Substitutions in a minibinder against Chlamydia trachomatis CT_203

The target is the uncharacterized protein CT_203 from Chlamydia trachomatis serovar D.

Target sequence: MTMEISHILEDLVYDNGVLPREAIEAAIVKHHQITPYLLKILEEAIDHVSDIIDDDCYQGHLYAMYLLAQFRETRALPLIIKLFSFEQDIPHAIAGDVLTEDLSRILASVCDDVALIQELIETPHVNPYVQAAAISSLVALVGVHKLSRETAIRYFGELLNYRLEKKPSFAWDSLVASICALYPKELFYPISKAFSAGLIDTSFISMEDVETIIHEESIDSCLKEVLSSTDLINDTLEEMEKWLERFPFES

Starting binder: VARDFFVSKSIDVLSAAISSAFSSISDDVSDDEKRRIELRILLLRIKLRMHRAYRKRMEEIER

Co-folded model of the target and the binder:
Amino acid sequence: MTMEISHILEDLVYDNGVLPREAIEAAIVKHHQITPYLLKILEEAIDHVSDIIDDDCYQGHLYAMYLLAQFRETRALPLIIKLFSFEQDIPHAIAGDVLTEDLSRILASVCDDVALIQELIETPHVNPYVQAAAISSLVALVGVHKLSRETAIRYFGELLNYRLEKKPSFAWDSLVASICALYPKELFYPISKAFSAGLIDTSFISMEDVETIIHEESIDSCLKEVLSSTDLINDTLEEMEKWLERFPFES
Amino acid sequence: VARDFFVSKSIDVLSAAISSAFSSISDDVSDDEKRRIELRILLLRIKLRMHRAYRKRMEEIER
Repeated sequence: MTMEISHILEDLVYDNGVLPREAIEAAIVKHHQITPYLLKILEEAIDHVSDIIDDDCYQGHLYAMYLLAQFRETRALPLIIKLFSFEQDIPHAIAGDVLTEDLSRILASVCDDVALIQELIETPHVNPYVQAAAISSLVALVGVHKLSRETAIRYFGELLNYRLEKKPSFAWDSLVASICALYPKELFYPISKAFSAGLIDTSFISMEDVETIIHEESIDSCLKEVLSSTDLINDTLEEMEKWLERFPFES
Repeated sequence: VARDFFVSKSIDVLSAAISSAFSSISDDVSDDEKRRIELRILLLRIKLRMHRAYRKRMEEIER
């Protein structure tokens, strides 16, 4: 199937109630030709974010993010960061559940410079679920051998100690969970201080959870789990099939 | 409508994964394998709690 680029782009941005499989497949085939246009979709989304929020049918920015992630297009990273740096509930309005489900893997897929992800985590007023996705993206980078565990743990210690605003937020919860995924023993004292300061929602993760991992696990066992469970964006159609739920539950 | 397509089933998927992992412990497994499965269950439960909290927040916004 040969679709012109303009037709592919039109099908990607307008929802007609059907997953645009043909357009996605054609975009993958025309990977190098379409990349500049996918980047432009993100640039236009940044410039017109309120129009995207008001238009329930527009989803071109979401498909562009998955395709650019599949392509490992690192020029997408600063654009995705800017798109998700809008404050308050704007990231939820533009991305829905992609924010919590796949943004971490999308960021990791396009990351060639962890400093940009670190800036996102540390920027005041960024939505805490975006900060959480950015923190989780560093664990994903460990999981694909693009960041060492030691570098991630050192940075997470800096976050616990002085780089994050000290008020309760989902970002703090995600930080402790991410440290636990990488084995938390080295950071036990700053973690315990965060719990004592009331920064962590104990309904999500408790000091008992942290202590259990320290006592029962090791760096090697935690790393084995992270390495075996981490997957970047490799096939946009496969990711879209996971989202597609048009048939009833099968118990 | 577009964001309706992107609605997560992760609570159901994670719940099923936890049940499946827990069932595999009841078989004849080594102590090392049991420990690894227990770590996976713990991490999945943390992730499940976070998804439930996120879902509640999104329901409040939708109201």

All structures and effects on binding described here are computed, not measured.

1. R35->L/A53->S changes the binder's helix 2, where R35 grazes target E216 and E217, and A53 rests on target F204. The predicted effect on binding is neutral, so the starting design stays. L35 lies against E217 and S53 still meets F204, suggesting that both sites tolerate some change.

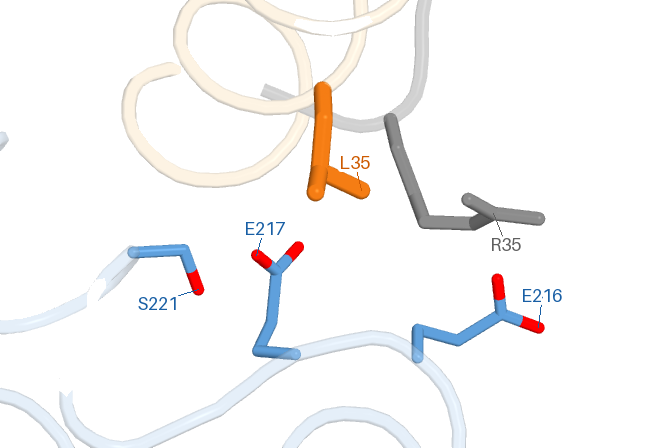
R35->L near target E216, E217 and S221, with the old side chain gray, the new one orange and target residues blue. Dashes in these pictures mark polar contacts in a single prediction; a bond that most other predictions lack is treated as absent in the text.

2. F6->N/L39->D/Y54->N spans both helices. In helix 1, F6 nestles among target L62, Y63, V98, M240 and W243. In helix 2, L39 touches target E217 and C222, while Y54 hydrogen-bonds to target H92 and G96. With these substitutions, the binder is expected to fall far behind the starting design. No reliable pose emerges, plausibly because small polar groups replace broad nonpolar surfaces and D39 would face an acid.

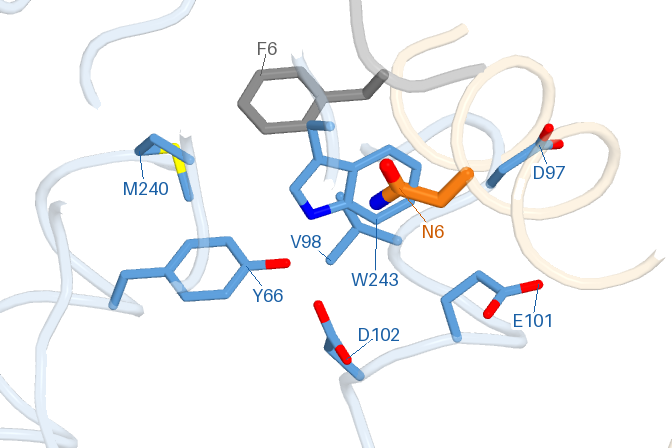
F6->N, overlaid on the earlier pose, near target V98, M240 and W243.

3. A2->M/L43->F/R57->V/I61->L alters A2 in helix 1, which contacts target D56, C57 and Q59. In helix 2, L43 touches target A181, R57 forms a salt bridge with target D89, and I61 brushes D89. This variant is predicted to be the stronger binder and becomes the best design so far. M2 meets Q59, F43 covers target C180, A181 and I213, V57 keeps a contact with target Y129, and L61 reaches D89 and target H92. Added packing may outweigh the lost salt bridge.

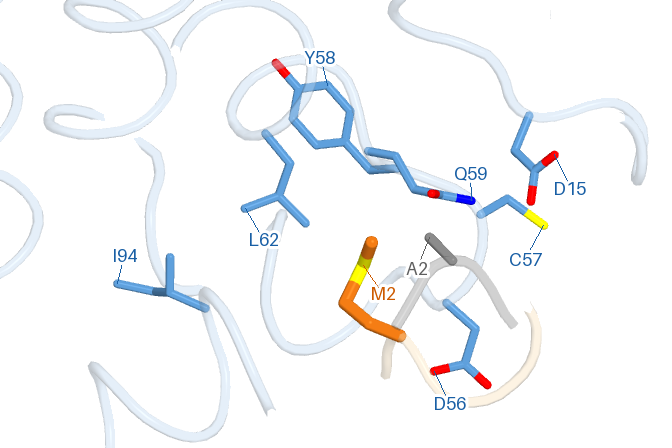
A2->M near target D56, C57 and Q59.

4. R40->P/F43->Y affects helix 2, where R40 skims target E225 and F43 sits on target C180, A181 and I213. In the prediction, this makes the binder far inferior to the best design so far. It has no dependable pose. Proline may disrupt the helix, and tyrosine would bring a hydroxyl into a nonpolar patch.

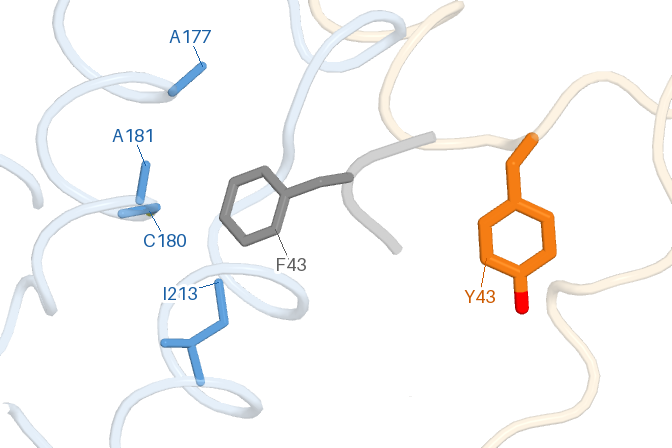
F43->Y, overlaid on the earlier pose, near target C180, A181 and I213.

5. F6->M/M50->E/H51->R replaces F6, in its cluster around target V98 and W243, and two helix 2 residues: M50, on target F170 and F204, and H51, hydrogen-bonded to target E101. The computed result is a gain in binding, and the variant is carried forward. The pose shifts: M6 lies along target D97, V98, E101 and W243, and binder M2 reaches target M240, W243 and L244. E50 retains F170, while R51 bonds to the target's T100 backbone and forms a salt bridge with E101. That charge pairing may contribute, though it is not tested alone.

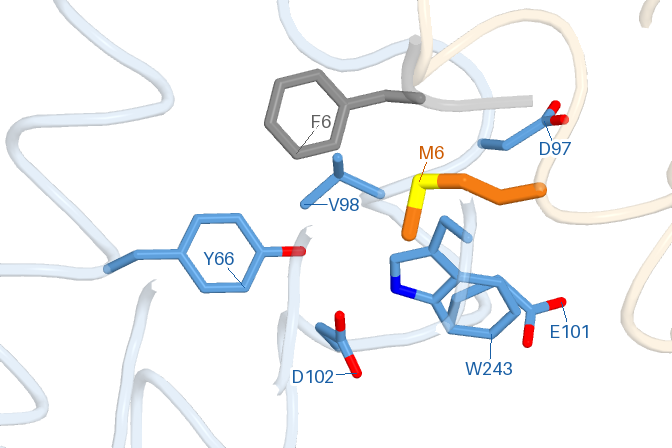
F6->M near target D97, V98 and W243, with the old binder overlaid on the new pose.

6. S10->A/R49->K changes two hydrogen-bond donors: S10 in helix 1 bonds to target E101, and R49 in helix 2 to the target's F204 backbone. With this pair, the binder is expected to badly underperform the best design so far. No credible pose is found. Alanine cannot make serine's side-chain bond, which may matter, but the two effects are not separated.

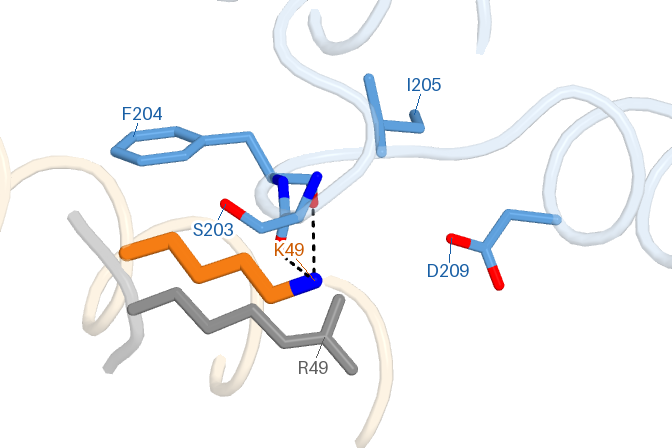
R49->K near target S203, F204 and D209.

7. V1->I/D4->E modifies the binder's N-terminal end, where V1 touches target D15 and D4 grazes target D97. The variant is predicted to bind much more weakly than the best design so far. I1 adds contacts with target G17, Q59 and L244, and E4 still grazes D97. Binder R3 loses backbone bonds to target I94 and D97, which may be costly, but the contacts do not fully explain so large a drop.

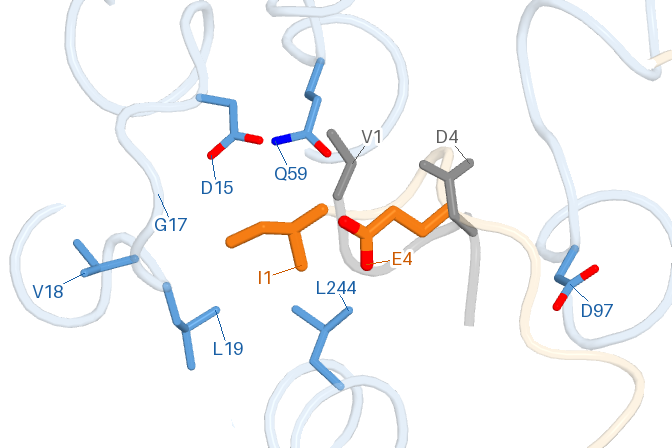
V1->I/D4->E near target D15, Q59, D97 and L244.

8. R3->M/R49->Y removes an arginine from each helix. R3 hydrogen-bonds to the backbone of target Y58 and I94, and R49 to that of target F204. The modelled binder ends up far inferior to the best design so far. It finds no convincing pose, perhaps because neither replacement reproduces arginine's reach and charged donors for backbone carbonyls.

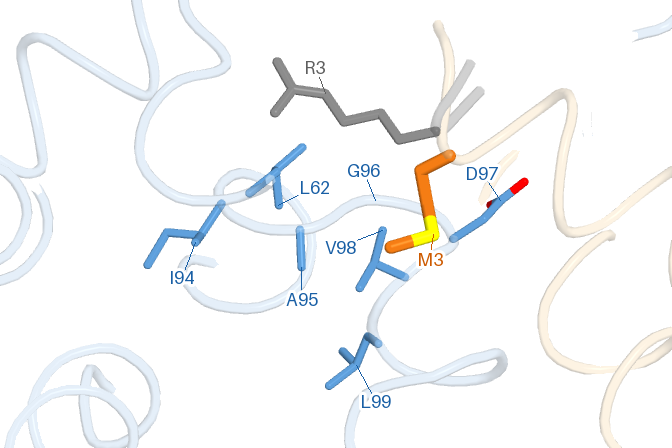
R3->M, overlaid on the earlier pose, near target L62, I94 and D97.

9. R3->M/D4->E/Y54->V/L61->F revisits R3, with its bonds to the target backbone, and D4, at the edge of target D97. In helix 2, Y54 contacts target H92, G96, T100 and Y129, and L61 touches target D89 and H92. The prediction is a large loss of binding. No pose is trustworthy. M3 and V54 both lack side-chain hydrogen-bond donors, a likely cost.

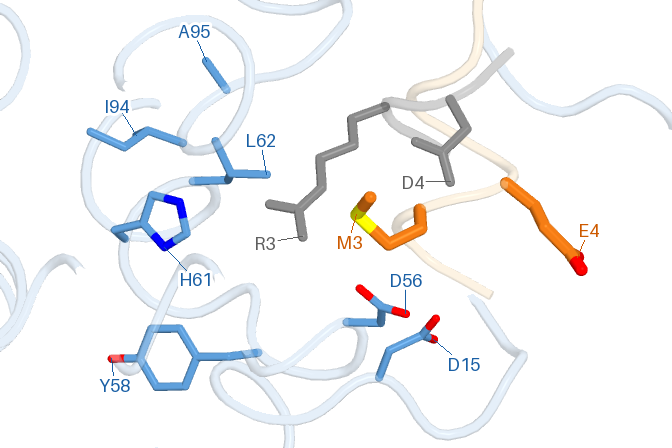
R3->M/D4->E, overlaid on the earlier pose, near target D56, Y58 and I94.

10. R49->K/E50->Y changes helix 2 neighbors that contact target F204 and F170, respectively. With both included, the binder is expected to trail the best design so far by a wide margin. Its placement is uncertain. A rigid tyrosine ring may crowd the surface around F170.

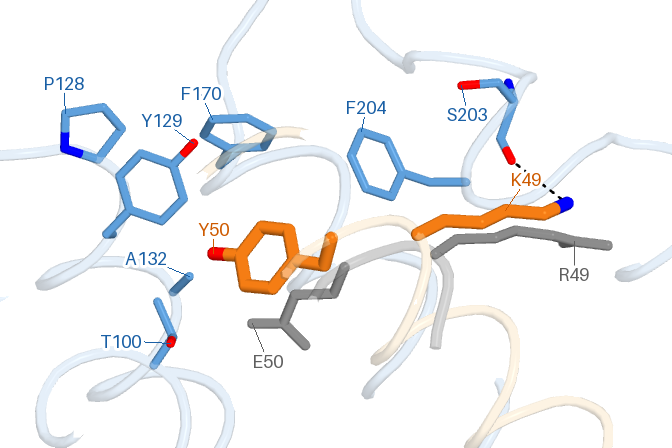
R49->K/E50->Y near target Y129, F170 and F204.

11. R35->E/L42->E/R51->H alters helix 2, where R35 lies against target E216 and E217, L42 touches target I213, and R51 pairs with target E101. This variant is predicted to be much the weaker binder. No reliable pose remains. The likely trouble is charge: two glutamates approach an acidic region, one replacing a nonpolar contact, and the arginine salt bridge is given up.

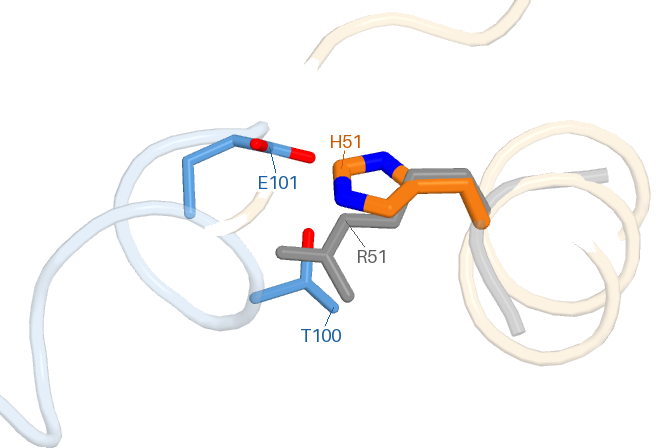
R51->H, overlaid on the earlier pose, near target T100 and E101.

12. V1->N/R49->K replaces the terminal V1, on target D15, and R49, bonded to the target's F204 backbone. The pair is computed to make the binder superior to the best design so far, and it is kept. N1 hydrogen-bonds to the backbone of target D56, and K49 to that of target S203 while still lying on F204. Lysine can evidently serve here, so the losses in variants 6 and 10 probably involve S10->A and E50->Y.

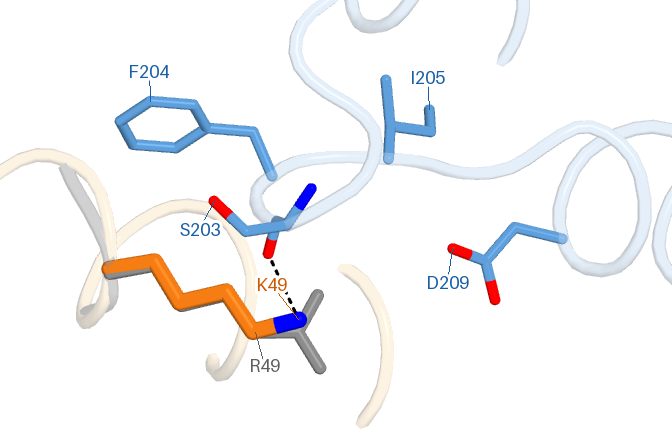
R49->K near target S203, F204 and I205.

13. V13->I/K49->R/E50->P/M58->A changes V13 in helix 1, which touches target R246. In helix 2, K49 bonds to target S203, E50 contacts target T100 and F170, and M58 covers target H92 and G96. The predicted outcome is a steep loss of binding. No dependable pose forms. Arginine was tolerated at 49 earlier, so a helix-breaking proline and the shortened side chain at 58 are likelier causes.

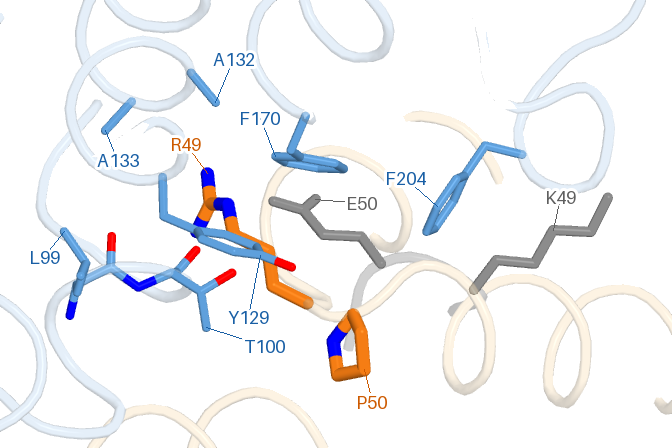
K49->R/E50->P, overlaid on the earlier pose, near target T100, F170 and F204.

14. K9->R/R36->E involves K9 in helix 1, lying on target W243, R246 and F247, and R36 in helix 2, near the like-charged target K224. The binder is expected to track the best design so far closely, and the variant is not adopted. E36 forms a salt bridge with K224, but R9 sits close to the positive R246, so the effects may cancel.

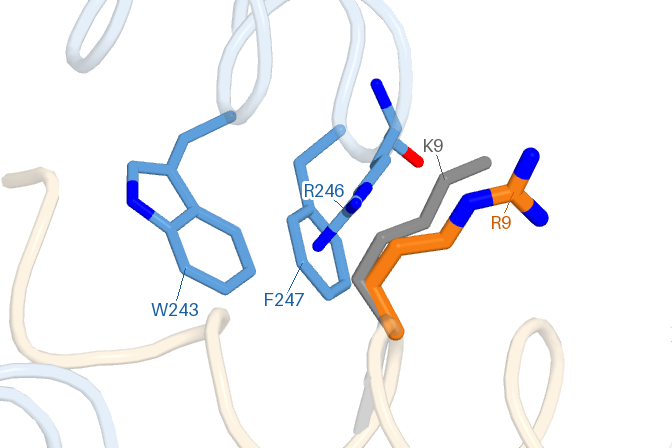
K9->R near target W243, R246 and F247.

15. K9->M/L42->F replaces K9, on target W243, R246 and F247, and L42, whose partner is target I213. Against the best design so far, this variant is predicted to be the stronger binder, and it takes over. M9 keeps the same partners without a positive charge beside R246, while F42 extends across target I205, D209 and I213. Either change could supply the benefit.

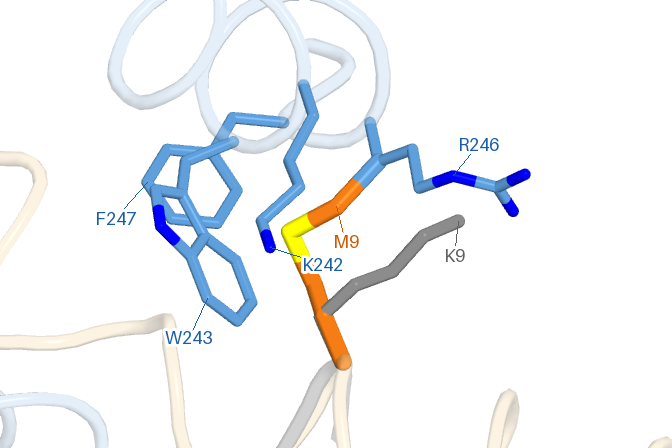
K9->M near target K242, W243, R246 and F247.

16. M6->Y/R36->K/E50->I changes M6, which contacts target D97, V98, E101 and W243; R36, which has no lasting target contact; and E50, on target F170 and F204. The prediction leaves the binder far inferior to the best design so far. K36 stays free and I50 adds target T100, but Y6 retains only W243. Binder residues 3, 6 and 7 all lose backbone bonds to D97, suggesting that tyrosine fits poorly in this pose and displaces helix 1.

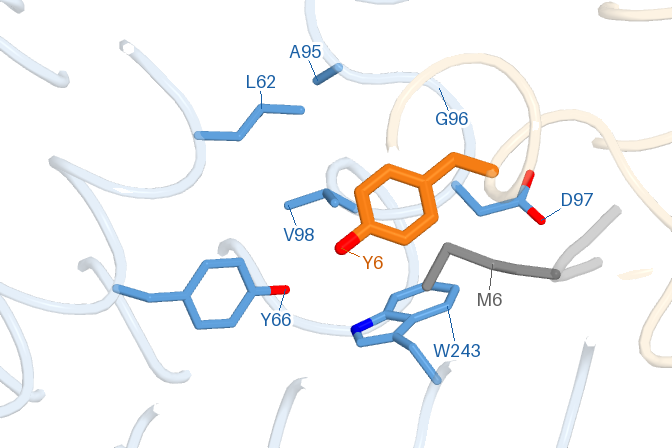
M6->Y near target D97, V98 and W243, with the old binder overlaid on the new pose.

17. F5->Y/M9->I/S10->G/F42->I alters helix 1, where F5 and M9 share target F247 and S10 bonds to target E101, along with F42 on target I205, D209 and I213. The computed effect is a large loss of binding. No convincing pose appears. Glycine removes the serine hydroxyl and may loosen the helix, while the branched isoleucines may reach less far.

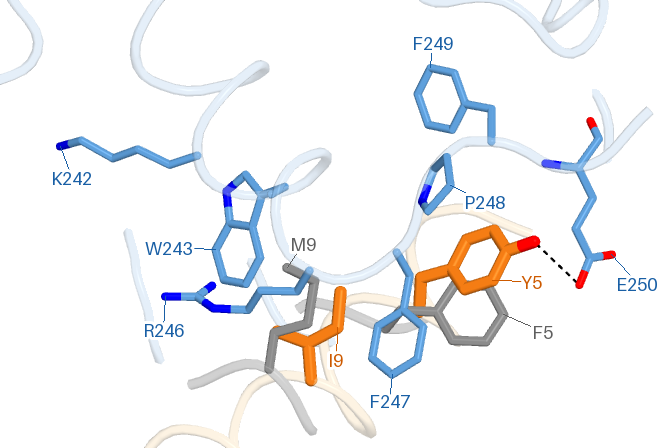
M9->I/F5->Y near target W243, R246 and F247.

18. R35->M/K49->A/E50->M/A53->L lies wholly in helix 2. R35 brushes target E216 and E217, K49 bonds to the backbone of target S203 and F204, E50 touches target F170 and F204, and A53 grazes target Y129. With these substitutions, the binder is expected to fall well short of the best design so far. Its pose is unresolved. Methionine occupied position 50 at the start, so the lost K49 bonds or crowding by L53 seem likelier explanations.

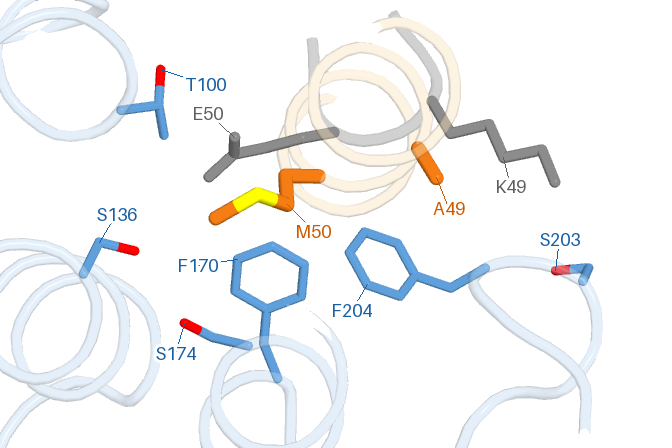
E50->M/K49->A near target F170, S203 and F204.

The best design overall is variant 15, which also carries the substitutions of variants 3, 5 and 12. It is predicted to bind far better than the starting design.

Final binder: NMRDFMVSMSIDVLSAAISSAFSSISDDVSDDEKRRIELRIFFLRIKLKERRAYRKVMEELER

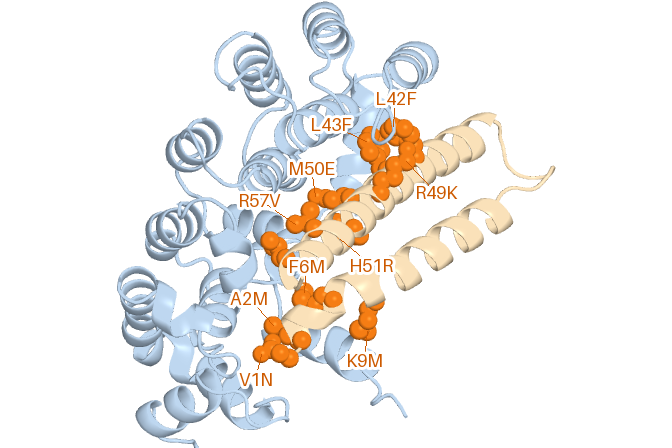
The final complex, with the target pale blue, the binder pale orange and side chains that differ from the start as orange spheres.

Most positions were changed only in combination, so their individual roles are inferred. In helix 1, the predictions favor R3 bonding to the backbone of target Y58 and I94, an intact set of backbone bonds to target D97, and a small donor, S10, for target E101. Flexible, uncharged methionines at 6 and 9 suit the surface around target W243.

In helix 2, they favor phenylalanines at 42 and 43 for the nonpolar patch of target I205, I213, C180 and A181. Position 49 appears to need lysine or arginine for the backbone around target F204, and arginine at 51 complements target E101. Y54 supplies both a ring and hydrogen bonds at target H92 and G96, with nonpolar V57, M58 and L61 alongside.

The predictions argue against proline or glycine within the helices, acids at binder positions 39 and 42, tyrosine at 6 or 50, and stripping the hydrogen-bonding side chains from 3, 10, 49 or 54.